Scientist: A tyrosine stands out on the helical face of our target, a phage integrase SAM-like domain-containing protein from Bacillales, offering both a broad ring and a hydroxyl. The binder is a nanobody, and numbering runs straight along each chain, with no antibody scheme.

Target: MELAKGEGKELAHRGTTFADFFEHWIYLVKVNDVKETTFQNYVRTLGIVRNLFQDIQLKDLNDIVVQKKIDEYAKTHSRKTTHEVLRKIKTSLRDAYARGYIANDFARLVKTRGENPPK

Starting nanobody: QVQLVESGGGSVQAGGSLRLSCAASGVTSSIFGMGWFRQAPGKQREFVAAIFLGSGGTYYADSVKGRFTITRDNAKNTMYLQMDSLKPEDTAVYYCNAMIQETPYDTSFYWGQGTQVTVSS

Colleague: That tyrosine is the target's Y27, and the nanobody's F47, A50, F52 and Y59 gather around it. Framework residues meet the target's E36, while CDR3 reaches from Q40 to H77. All structures and outcomes here are computer predictions, not measurements, so real binding may differ.

Scientist: Each trial starts from the parent, the best design so far. What does Y59->V do in CDR2?

Colleague: It ranks far worse, and no reliable complex emerges. The binder's Y59 hydrogen-bonds to the target's E23 and lies against E23, H24 and Y27. Valine is short and has no hydroxyl, so it probably cannot do either job.

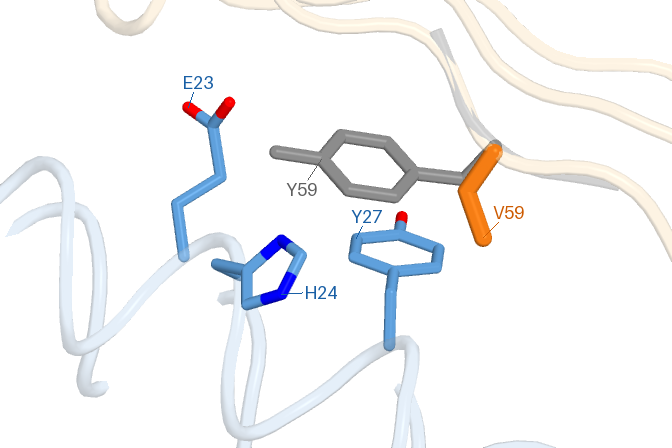
Y59->V overlaid on the parent's pose near target E23, H24 and Y27, with the old side chain gray, the new one orange and target residues blue. These views use one predicted model apiece and draw its polar contacts as dashes; only those that persist from model to model count as bonds in the text.

Scientist: And Y59->R, at the same position?

Colleague: Predicted affinity is far lower, with the pose uncertain. Arginine could in principle pair with the target's E23, but a flexible, charged chain seems a poor substitute for a flat ring beside H24 and Y27.

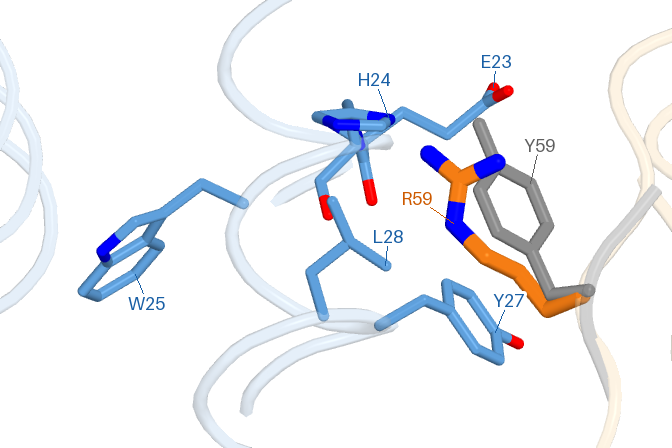
Y59->R overlaid on the parent's pose, with target E23, H24, W25, Y27 and L28.

Scientist: What about P104->L in CDR3?

Colleague: It is predicted to be very harmful. The binder's P104 hydrogen-bonds through its backbone to the target's N51, while the leucine variant has no dependable placement. Proline restricts the backbone, so it may hold this loop in shape.

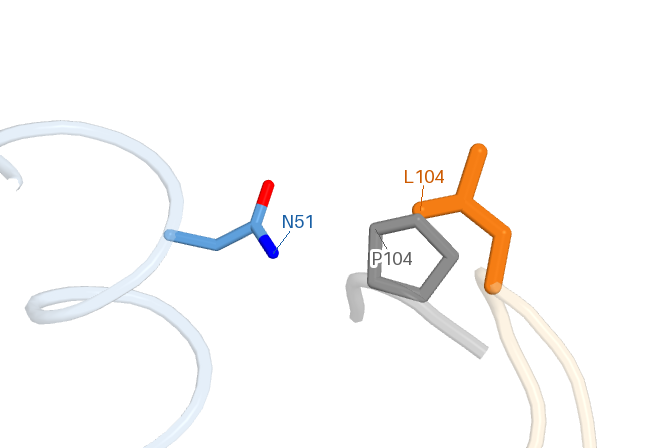
P104->L overlaid on the parent's pose beside target N51.

Scientist: How does S29->G in CDR1 fare?

Colleague: Far worse than the parent, with no settled pose. The binder's S29 has no consistent contact with the target, so contacts don't explain this. Glycine might loosen the loop, but that is a guess.

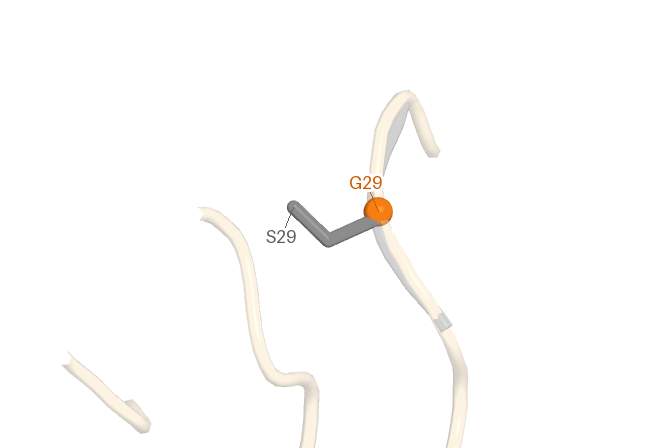
S29->G overlaid on the parent's pose, with no target residue near enough to draw.

Scientist: Back in CDR3, what comes of Q101->V?

Colleague: Predicted affinity drops steeply, and the docking becomes uncertain. The binder's Q101 only grazes the target's G47 and N51, which hardly accounts for so large a loss. Valine's branching could disturb the loop's conformation.

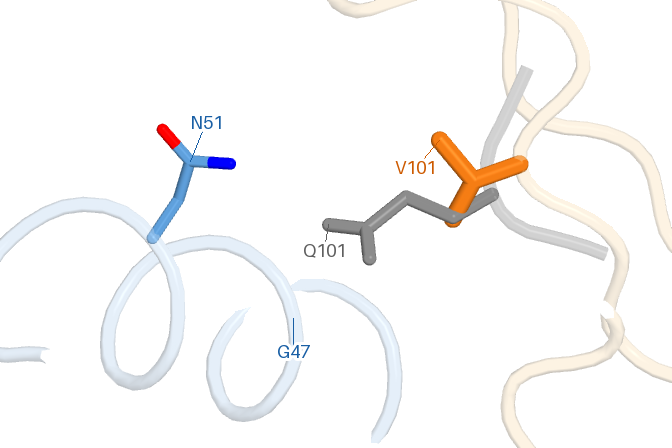
Q101->V overlaid on the parent's pose near target G47 and N51.

Scientist: And F109->N, further along that loop?

Colleague: That ranks much worse, without a trustworthy pose. The binder's F109 rests on the target's Q40, V43 and R44. Valine and the carbon stretches of glutamine and arginine make a fairly greasy surface, which a small polar amide presumably covers badly.

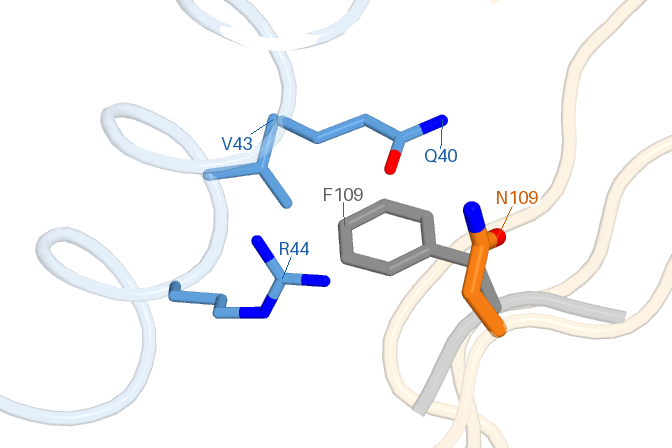
F109->N overlaid on the parent's pose, with target Q40, V43 and R44.

Scientist: What does Y105->S do in CDR3?

Colleague: The mutation is predicted to be severely harmful. The binder's Y105 nestles among the target's I48, N51, L52, Y73 and H77. Serine would leave that largely hydrophobic and aromatic pocket mostly empty, which may be why no convincing complex forms.

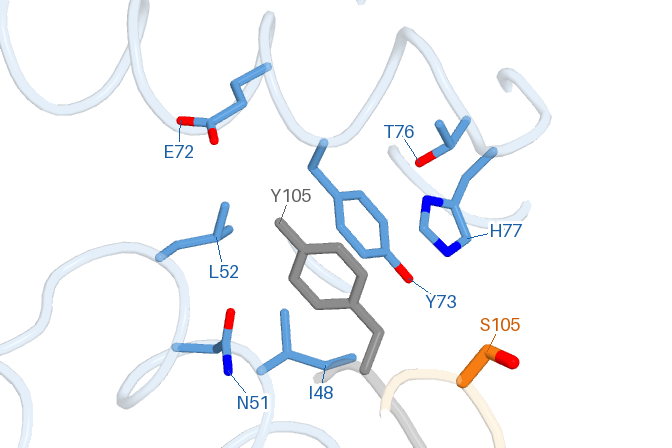
Y105->S overlaid on the parent's pose among target residues including I48, N51, L52, Y73 and H77.

Scientist: How about T107->S, nearby?

Colleague: It ranks far worse. The binder's T107 leans on the target's R44, whereas serine, one methyl group smaller, only brushes it. That methyl may supply useful packing or steady the loop, though the penalty is large for the contact lost.

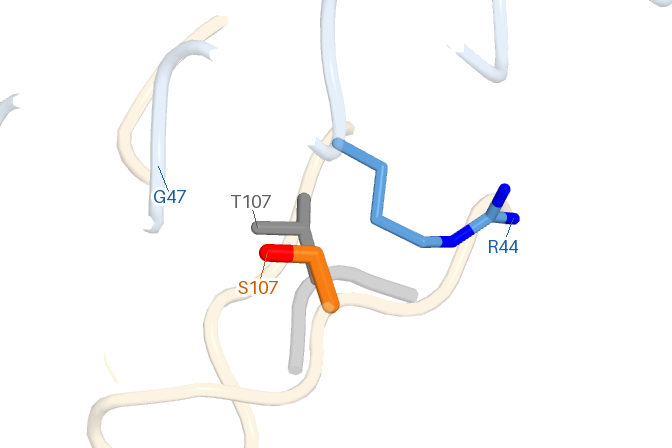
T107->S beside target R44 and G47.

Scientist: What happens with F32->L + G57->S + F109->L, one in each CDR?

Colleague: Predicted affinity is much lower, and the pose is unresolved. In the parent, F32 sits against the target's L46, G47 and R50, G57 skims E23, and F109 covers Q40, V43 and R44. Two rings disappear and a glycine gains a side chain, so the blame can't be assigned to any one mutation.

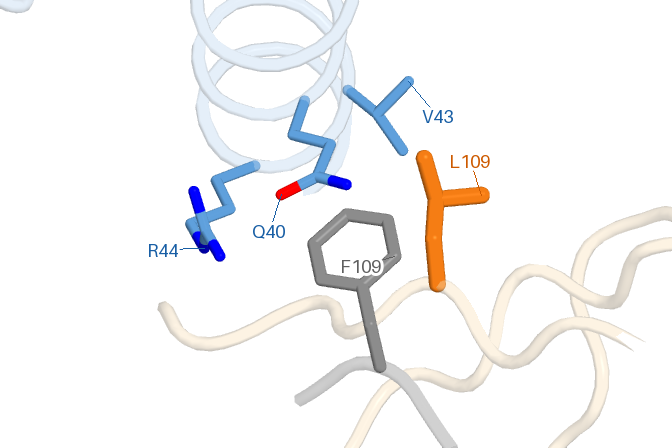
F109->L with target Q40, V43 and R44.

Scientist: What about M99->Y, early in CDR3?

Colleague: It ranks better and becomes the parent. Methionine and tyrosine both pack against the target's V43, but a rigid ring may cover it more effectively. The new Y99 also hydrogen-bonds to the target's Y27, which could contribute.

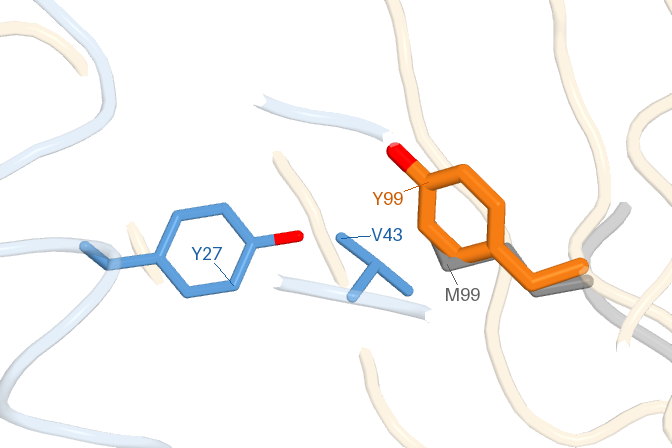
M99->Y with target Y27 and V43.

Scientist: From there, how does A50->L + Y99->F + F109->I do?

Colleague: The combination is predicted to be harmful, so the parent stays. The binder's position 50, in CDR2, trades the target's Y27 for F39. F99 touches Q40 as well as V43 but has no hydroxyl, and I109 keeps Q40 and R44 while losing V43.

CDR2 shifts too: the binder's F52 leaves Y27 and gains V43, Y59 adds a hydrogen bond to H24, and the backbone of Y60 adds one to Y27. Leucine may be rearranging the packing around Y27, but the trial doesn't isolate it. Extra hydrogen bonds evidently don't guarantee a better ranking.

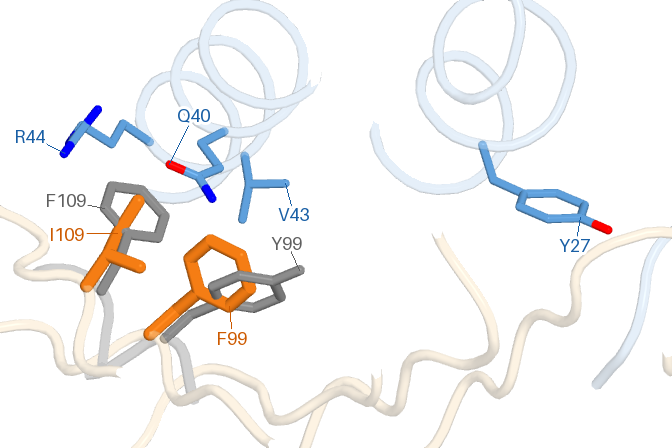
F109->I and Y99->F with target Y27, Q40, V43 and R44.

Scientist: And F32->Y + A50->F + Y105->I?

Colleague: This set ranks far worse, with no credible pose. In this parent, F32 lies against the target's V43, L46, G47 and R50, A50 against Y27, and Y105 in the pocket by Y73. An added hydroxyl, a bulky ring replacing a methyl, or the loss of the pocket's ring could each be responsible.

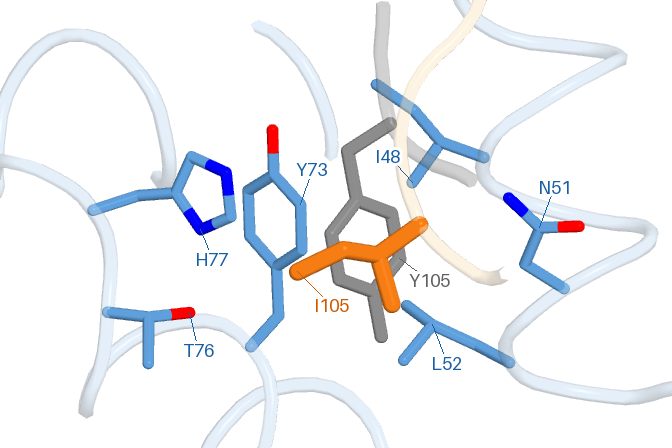
Y105->I among target I48, N51, L52, Y73, T76 and H77.

Scientist: What does Y59->K give in CDR2?

Colleague: Much lower predicted affinity, and an uncertain placement. Lysine offers the target's E23 a positive charge but gives up the ring that lies on H24 and Y27. Together with valine and arginine, this suggests that neither a small hydrophobe nor an opposite charge replaces tyrosine here.

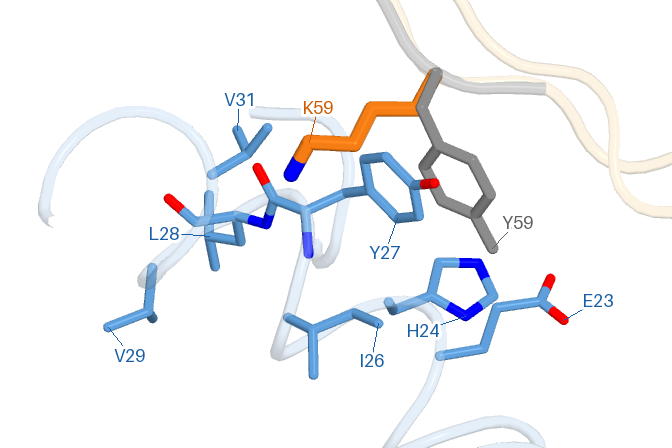
Y59->K overlaid on the parent's pose near target residues including E23, H24 and Y27.

Scientist: How does F32->P + Y59->H + T107->R compare with the parent?

Colleague: It is predicted to be very harmful, and the complex is poorly defined. Proline removes the ring near the target's L46 and constrains CDR1. Histidine has less reach toward E23 than tyrosine, and arginine puts a positive charge beside the target's R44. All are plausible causes, and they can't be separated.

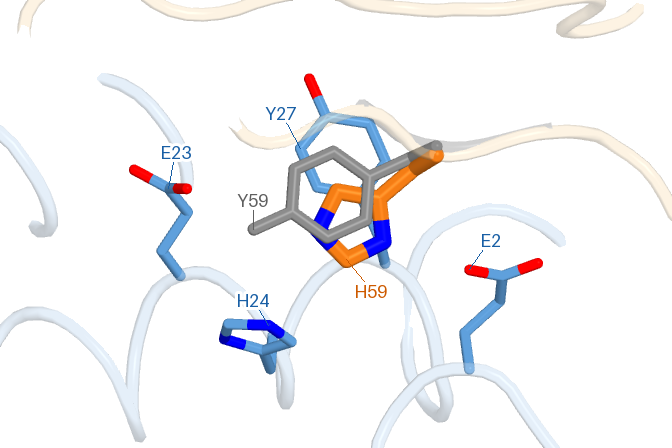
Y59->H overlaid on the parent's pose, with target E2, E23, H24 and Y27.

Scientist: And Y105->W in CDR3?

Colleague: Predicted affinity is higher, so this is the new parent. Tryptophan meets the same target residues as tyrosine: I48, N51, L52, Y73 and H77. Its larger ring system probably fills the pocket more completely, which fits the poor showing of serine. The gain comes even though the binder's Q101 loses a hydrogen bond that it makes to the target's G47 backbone in the preceding parent.

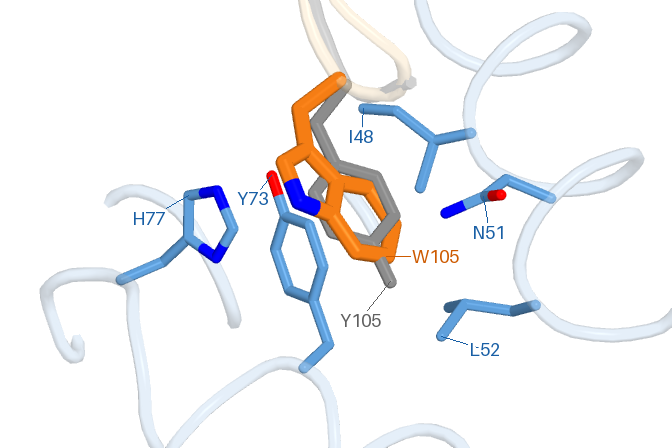
Y105->W among target I48, N51, L52, Y73 and H77.

Scientist: What about F32->L + S108->D + F109->I, across CDR1 and CDR3?

Colleague: They are predicted to be helpful together, and all three carry forward. The binder's L32 loses the target's L46 and only skims V43, G47 and R50. Position 108 has no lasting contact as serine or aspartate, and I109 holds Q40 and R44 but releases V43.

Elsewhere, the binder's F52 picks up V43, F37 gains packing on E36, and Y99 moves its hydrogen bond from Y27 to Q40. Smaller side chains may let their neighbors settle differently, but no single mutation earns the credit. F32->L and F109->I each also appear in a set that ranks worse, so their value may depend on their company.

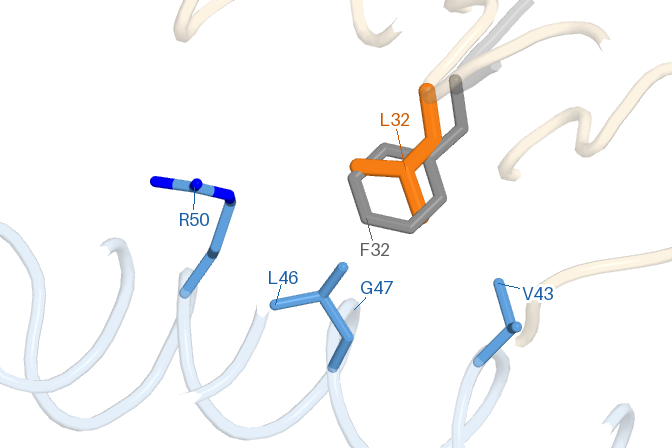
F32->L with target V43, L46, G47 and R50.

Scientist: What does A50->I do in CDR2?

Colleague: It ranks worse and is not kept. The binder's A50 touches the target's Y27, while isoleucine, despite its size, makes no sustained target contact. The sets containing leucine or phenylalanine here also rank worse, so the space beside Y27 seems to suit a small residue.

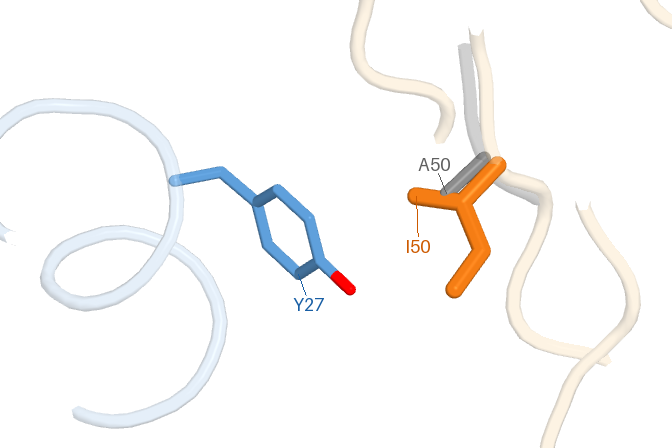
A50->I beside target Y27.

Scientist: Which design is best overall?

Colleague: The one carrying F32->L + M99->Y + Y105->W + S108->D + F109->I. It ranks far better than the start, and its interface is predicted with confidence.

Final nanobody: QVQLVESGGGSVQAGGSLRLSCAASGVTSSILGMGWFRQAPGKQREFVAAIFLGSGGTYYADSVKGRFTITRDNAKNTMYLQMDSLKPEDTAVYYCNAYIQETPWDTDIYWGQGTQVTVSS

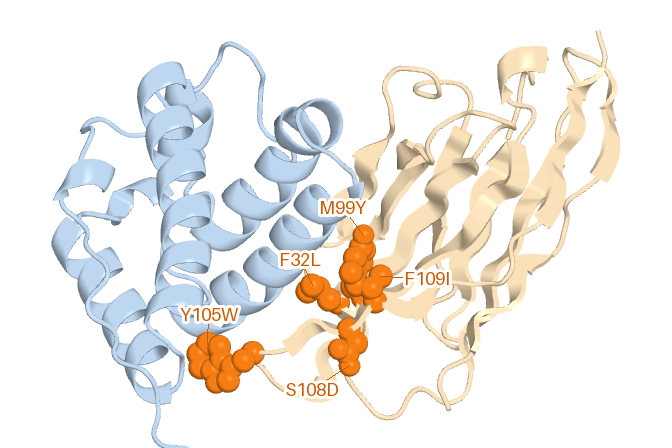
The final complex, with the target pale blue, the binder pale orange and side chains that differ from the start as orange spheres.

Scientist: So what does this target want from a binder?

Colleague: The predictions favor aromatic rings at well-separated spots: tyrosine at binder position 59 for the target's E23, H24 and Y27, tyrosine at 99 for Q40 and V43, and tryptophan at 105 for the pocket between I48 and H77. They also favor a small alanine at 50, proline at 104, threonine at 107 against R44, and a hydrophobic side chain at 109.

The binder's F47 and F52 on Y27, S55 hydrogen-bonding to E23, and R45 forming a salt bridge with E36 complete the modelled interface, along with F37 and W111 on E36, though no trial mutates them.

The predictions argue against swapping the ring at 59 for a positive charge or valine, adding bulk at 50, and putting small polar residues at 105 or 109. They also favor keeping the binder's S29 and Q101, since even residues with little target contact can be costly to change.